# Editing a nanobody against a cupin domain

The nanobody covered a patch of strands and loops on a cupin domain-containing protein from an Actinomycetes bacterium. Valines, prolines and glycines made much of this surface nonpolar, while glutamates and arginines added charges of both signs.

Target sequence: MTSYRLVDAADFEGRRKPVARELGARAVKLNQFDSQPGQGGHEHDERESGQEEVYVALRGSGVLRVDGEEVPLEPGRYVLVEPEATRQVVAGPEGLSYAVVGAVVESGS

Starting nanobody: QVQLQESGGGLVQAGGSLRLSCAASGNISKIVYVGWYRQAPGKEREFVAAISRRGTAYYADSVKGRFTISRDNAKNTVYLQMNSLKPEDTAVYYCASIARNYWGQGTQVTVSS

Numbering is sequential along each chain and follows no antibody scheme. At the start, the binder's CDR1 lay against target V63, E70, P72 and P93, its CDR2 reached from target E74 to E94, and its CDR3 met target V63, E70, V90 and P93.

All structures and changes in binding were computed, and none was checked by experiment. Each mutant was made from and compared with the template, the best design up to that point, and replaced it only if predicted to be better.

## 1. R100I

The CDR3 edit R100I was predicted to boost binding. The arginine had formed a salt bridge with target E70 but also sat near the positive charge of target R65. Isoleucine gave up the bridge and rested against R65, so relief of repulsion may have outweighed the lost ion pair. Binder V32 also gained packing against target E70. This mutant became the template.

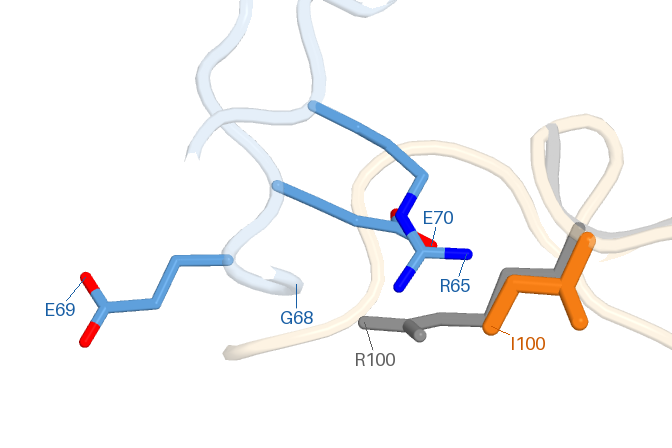
R100I beside target R65 and E70, with the old side chain in gray, the new one in orange and target residues in blue. In every panel, a dashed line is a polar contact in that particular model; the text follows the consensus of the predictions, so the two can differ.

## 2. Y33L and S97T

With Y33L in CDR1 and S97T in CDR3, the nanobody was predicted to bind far more weakly. The tyrosine had covered target G62, V63 and P93 and hydrogen-bonded to S61, while the serine had bonded to target E70. The mutant could not be placed reliably, and the effects of its two edits could not be separated.

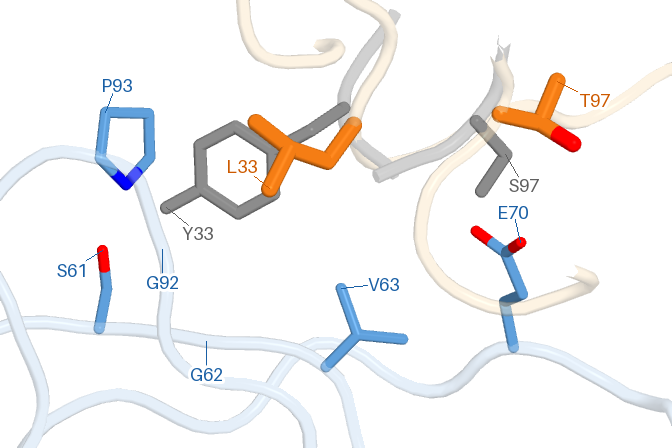
Y33L and S97T laid onto the template's pose, with target S61, V63, E70 and P93.

## 3. Y33I

Y33I alone was predicted to be very harmful. No dependable binding pose emerged, but the old contacts suggested a reason. A flat ring can lie closely over glycine and proline, as the tyrosine had on target G62 and P93, and a shorter, branched side chain probably could not cover the same area.

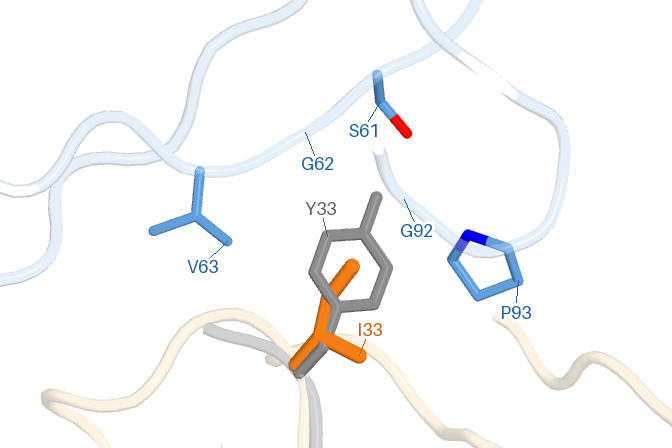
Y33I laid onto the template's pose, with target S61, G62, V63, G92 and P93.

## 4. R53Y

The modelled interaction got stronger with R53Y in CDR2. Arginine had leaned on target P72 while bringing its charge close to target R77. Tyrosine kept the proline contact and added a hydrogen bond to target E74. A neutral, polar ring plausibly suited this region of mixed charge better, and the edit was carried forward.

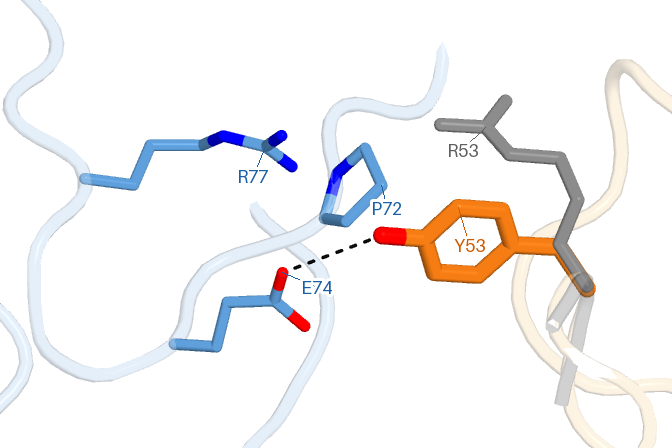
R53Y with target P72, E74 and R77.

## 5. I31W

I31W, in CDR1, was predicted to diminish binding. Isoleucine had only grazed target E70, whereas tryptophan packed against it, but binder I98 lost its contact with target V63. In this template, the larger ring may have gained its contact at the expense of CDR3 packing.

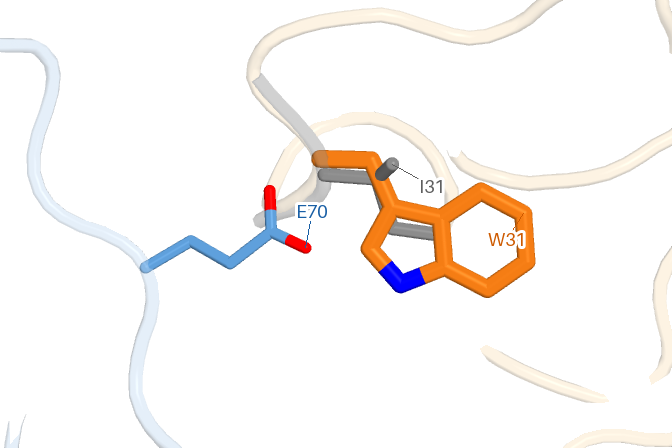
I31W next to target E70.

## 6. Y58R

The CDR2 mutant Y58R was predicted to bind much more weakly. Tyrosine had rested on target P93, a common pairing of aromatic ring and proline. A flexible, charged arginine was probably a poor substitute, although the mutant's placement was too uncertain to show any new contacts.

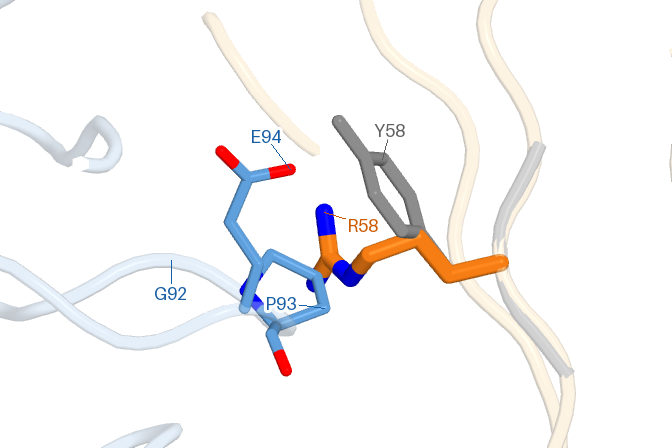
Y58R laid onto the template's pose, with target G92, P93 and E94.

## 7. I98L and A99Y

Together, the CDR3 edits I98L and A99Y made the modelled interaction far weaker. Isoleucine had touched target V63 and G92, whereas leucine found no lasting contact. Alanine had nestled among target V63, R65 and V90, but tyrosine merely brushed R65. Binder S97 also lost its bond to target E70, suggesting that one or both edits had unseated the loop.

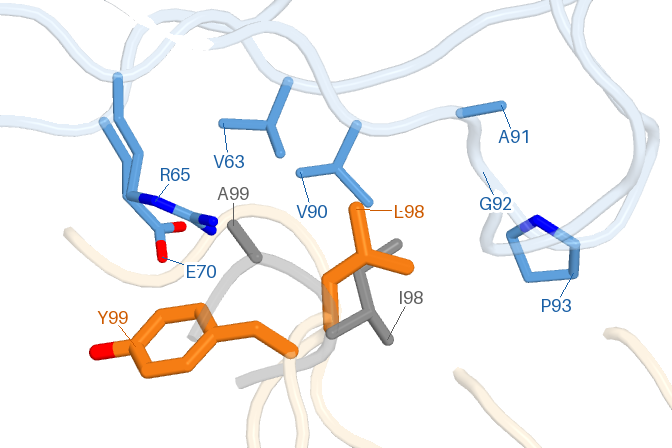
I98L and A99Y with target V63, R65, E70, V90 and G92.

## 8. Y33F, Y53T and I100Y

Combining Y33F, Y53T and I100Y, one edit in each CDR, was predicted to diminish binding greatly. Phenylalanine kept the ring's packing but lost the bond to target S61, and threonine let go of target P72 and E74. The new tyrosine at position 100 lay against target R65 and E70 and bonded to the backbone of G68. The losses at position 53 were a plausible cause, though no edit was isolated.

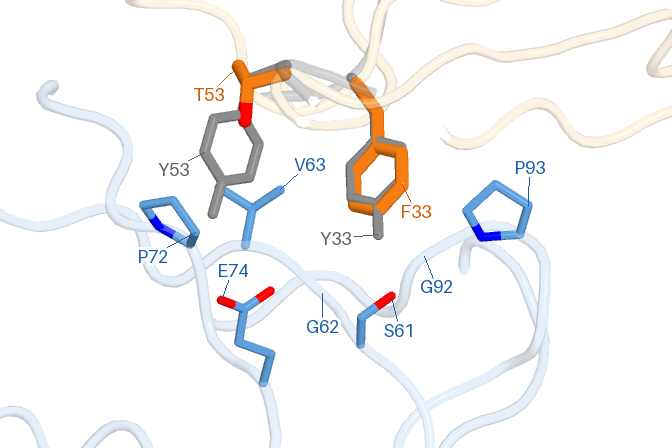
Y33F and Y53T with target S61, V63, P72, E74 and P93.

## 9. Y58T

Y58T was predicted to be highly harmful. It removed the CDR2 ring that had covered target P93 and left no trustworthy model of the complex. Threonine retains a hydroxyl, but it was probably too short to supply the tyrosine's packing surface.

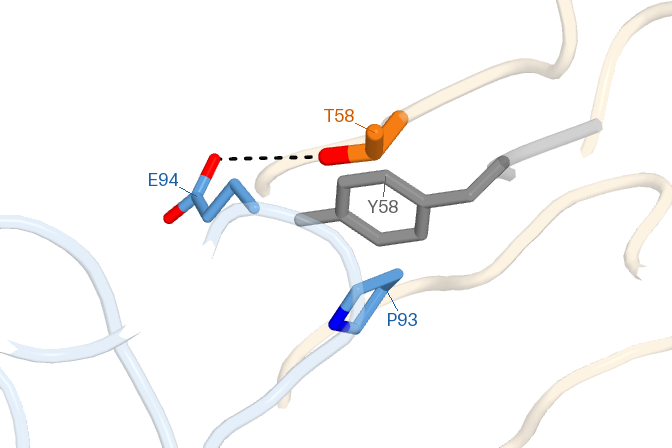
Y58T with target P93 and E94.

## 10. Y58M

With Y58M, the modelled interaction became much weaker. Methionine still reached target P93 and also touched E94, yet binder Y33 lost its packing on target G62 and V63. Nonpolar contact at position 58 thus seemed insufficient, and the tyrosine may also have helped to hold CDR1 against the target.

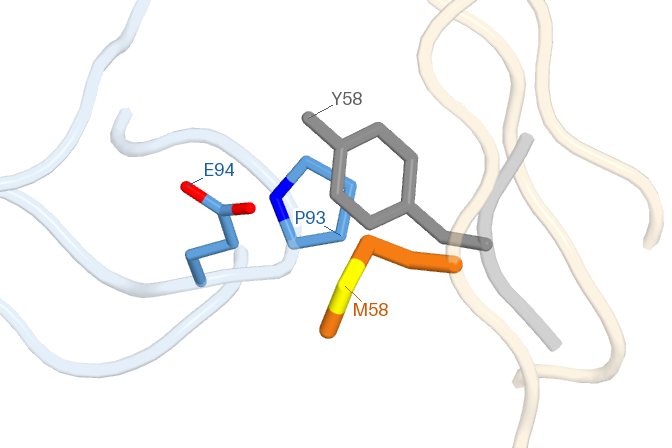
Y58M with target P93 and E94.

## 11. A99R

A99R, in CDR3, was predicted to diminish binding sharply. Alanine had fitted against target V63, R65 and V90, whereas arginine kept only V90 and extended to G40. Binder I98 gained a backbone hydrogen bond to target R65, but both it and binder Y33 lost their packing on target V63. As with the tyrosine in mutant 7, a large side chain here may have prevented a close approach.

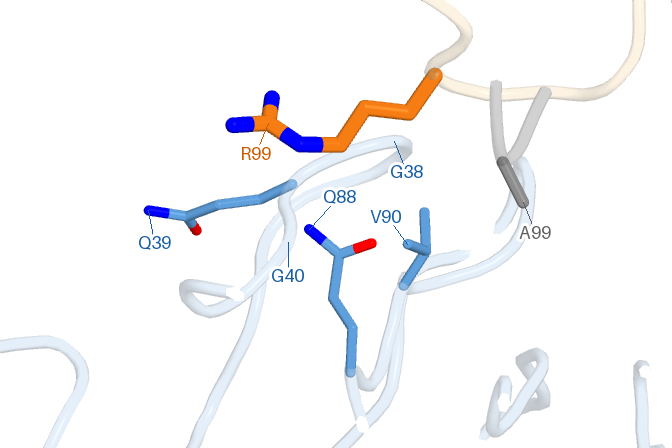
A99R with target G38, G40, Q88 and V90, the old binder laid onto the new pose.

## 12. Y33F and R54K

The mutant carrying Y33F in CDR1 and R54K in CDR2 was predicted to bind more tightly. Phenylalanine preserved the packing on target G62, V63, G92 and P93 without the bond to S61. Lysine kept the salt bridge to target E74 and avoided the arginine's close approach to target R77.

Reduced repulsion may have helped, but neither edit could be credited alone. The hydroxyl at position 33 appeared dispensable, which also made Y33F a less likely culprit in mutant 8. Both edits entered the template.

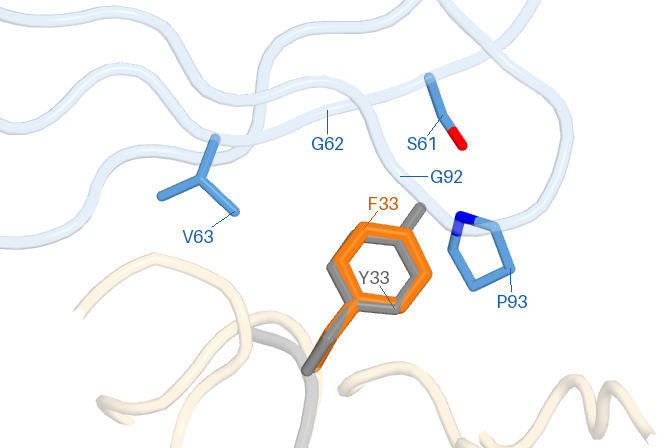
Y33F with target S61, G62, V63, G92 and P93.

## 13. I100V

I100V was predicted to be harmless, but brought no gain. Isoleucine now only skimmed target R65 and E70, and the smaller valine settled against R65. One methylene group seemed to matter little at this loosely engaged CDR3 position, and the template kept isoleucine.

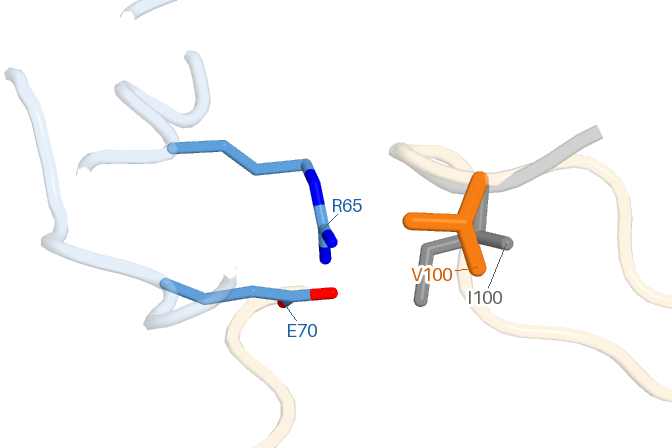
I100V with target R65 and E70.

## 14. F33K, I98S and A99P

F33K in CDR1, with I98S and A99P in CDR3, was predicted to be severely harmful. All three original residues had touched target V63, and the alanine's backbone had bonded to target R65. The mutant had no reliable pose. Charge on a nonpolar patch, lost hydrophobic bulk and a backbone constrained by proline could each have contributed.

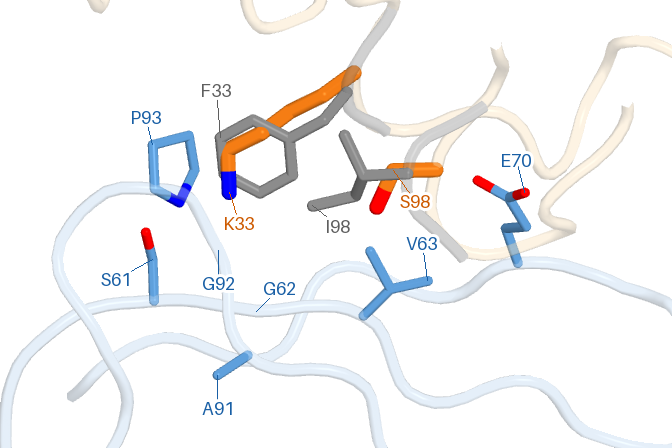
F33K and I98S laid onto the template's pose, with target G62, V63, G92 and P93.

## 15. S97N and I100R

The CDR3 edits S97N and I100R left predicted binding about the same. Asparagine maintained the serine's hydrogen bond to target E70. Arginine replaced isoleucine's faint contacts with a salt bridge to target E70 and a bond to the backbone of G68, gains perhaps offset by its nearness to target R65. Binder A50 and I98 gained packing on target P93, while I98 left target V63. The template was unchanged.

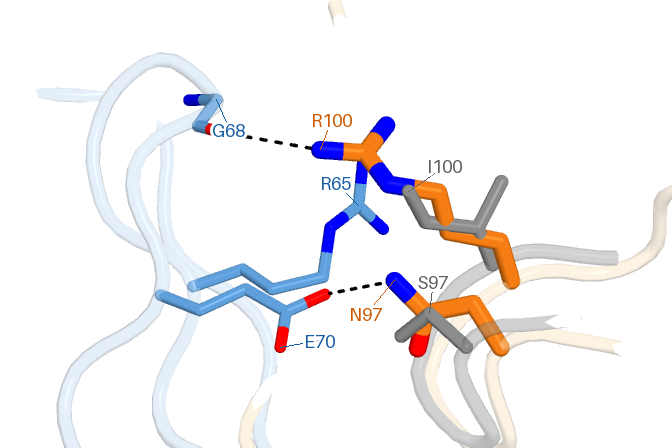
S97N and I100R with target R65, G68 and E70.

## 16. A50P, S97D and I100L

With A50P in CDR2 and S97D and I100L in CDR3, the nanobody was predicted to bind far more weakly. Binder A50 and I100 had made only light contact, whereas S97 had bonded to target E70. Aspartate might have repelled that glutamate, or proline might have distorted CDR2, but without a credible pose the cause stayed open.

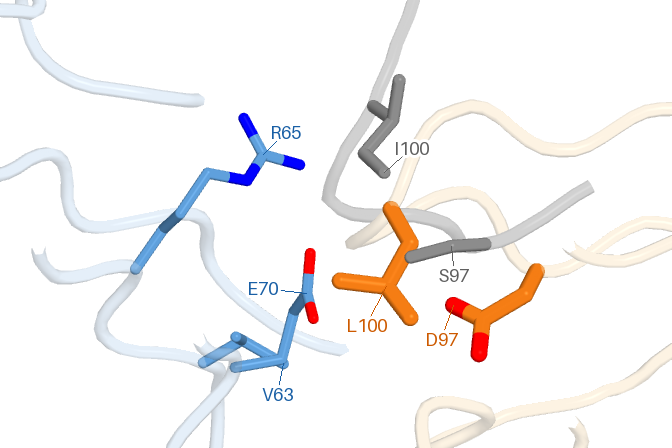
S97D and I100L with target V63, R65 and E70.

## 17. Y58H, I98V and I100L

The modelled interaction got far weaker with Y58H in CDR2 and I98V and I100L in CDR3. Histidine reproduced the tyrosine's packing on target P93 and E94 and its bond to E94. Valine lost target V63 and only grazed G38, V90 and A91, leucine made no stable contact, and binder S97 lost its bond to target E70. The contacts pointed to a loosened CDR3, although a cost from histidine could not be excluded.

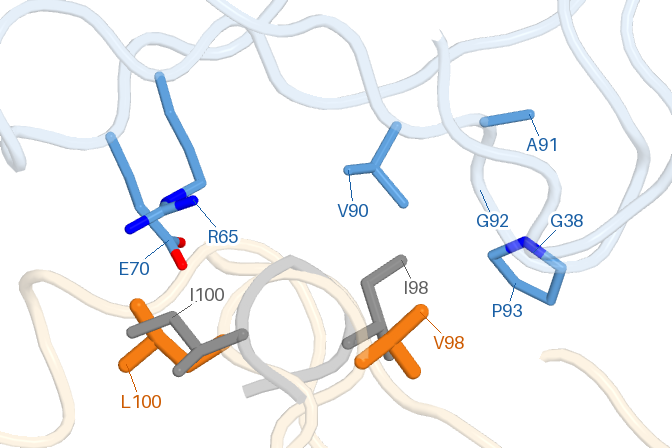
I98V and I100L with target G38, R65, E70, V90 and A91.

## 18. S97N

On its own, S97N was predicted to be neutral. The amide bonded to target E70 as the hydroxyl had. Binder A50 and I98 gained contact with target P93, while binder Y58 lost its bond to target E94 and binder I98 left target V63. These shifts may have cancelled out, and the edit was not adopted here.

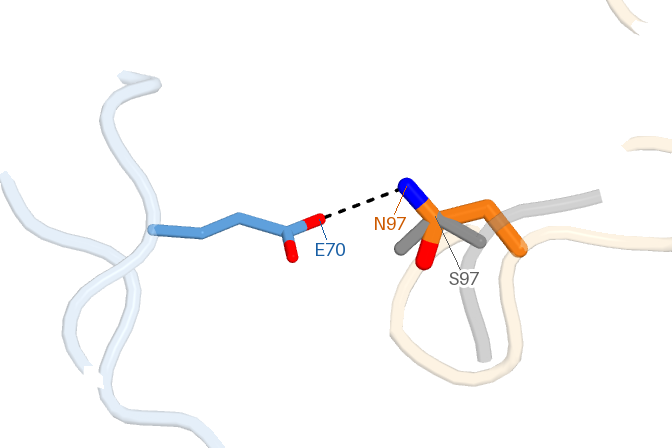
S97N next to target E70.

## 19. I31W, S97N and I100R

I31W in CDR1, combined with S97N and I100R in CDR3, was predicted to be helpful. Asparagine retained the bond to target E70. Arginine, unlike the loosely held isoleucine, packed and formed a salt bridge with that glutamate and bonded to the backbone of target G68, this time without closely approaching R65. Binder A50 gained packing on target P93, and binder I98 left target V63.

Only I31W distinguished this mutant from mutant 15, so tryptophan appeared to help in this setting despite its predicted harm in mutant 5. Its own contacts did not explain why, since it merely brushed target E70, as isoleucine had. All three edits were kept.

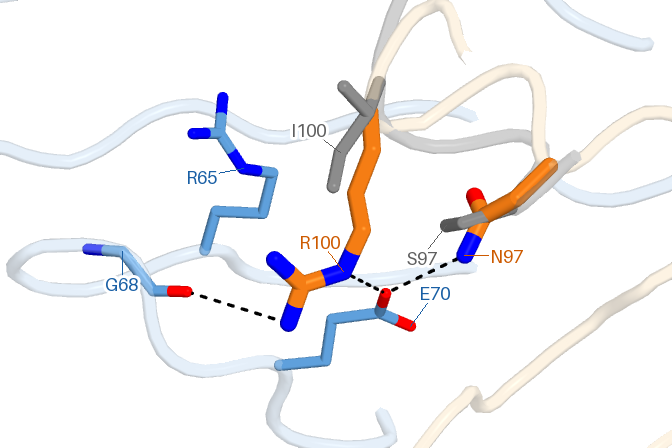
S97N and I100R with target R65, G68 and E70.

## What the target favored

Mutant 19 was the best design overall and was predicted to bind far more tightly than the starting nanobody. It carried I31W, Y33F, R53Y, R54K and S97N, with position 100 restored to arginine.

Final nanobody: QVQLQESGGGLVQAGGSLRLSCAASGNISKWVFVGWYRQAPGKEREFVAAISYKGTAYYADSVKGRFTISRDNAKNTVYLQMNSLKPEDTAVYYCANIARNYWGQGTQVTVSS

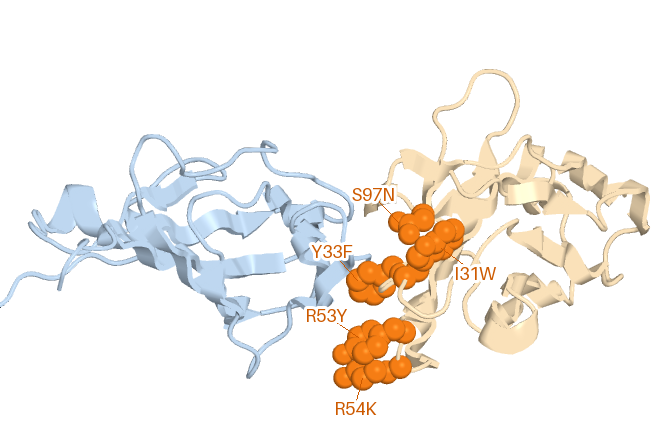
The final complex, with the target in pale blue, the binder in pale orange and the side chains that differ from the start as orange spheres.

The predictions favored aromatic rings over the target's glycines and prolines: phenylalanine or tyrosine at binder position 33 and tyrosine at 58, both on target P93. Binder V32, never edited, and a small alanine at 99 completed the cover of target V63. Near target P72, E74 and R77, the preferred design paired a neutral tyrosine at binder position 53 with a salt-bridging lysine at 54.

Around target E70, the predictions favored a neutral hydrogen-bond donor, serine or asparagine, at binder position 97. Position 100 accepted isoleucine, valine or arginine, with arginine faring best when it reached target E70 and G68 while staying clear of R65. Tryptophan at binder position 31 was favored only in the final combination.

The changes to avoid, according to the predictions, were nonaromatic side chains at binder positions 33 and 58, bulk at 99, and probably any positive charge that crowds target R65 or R77.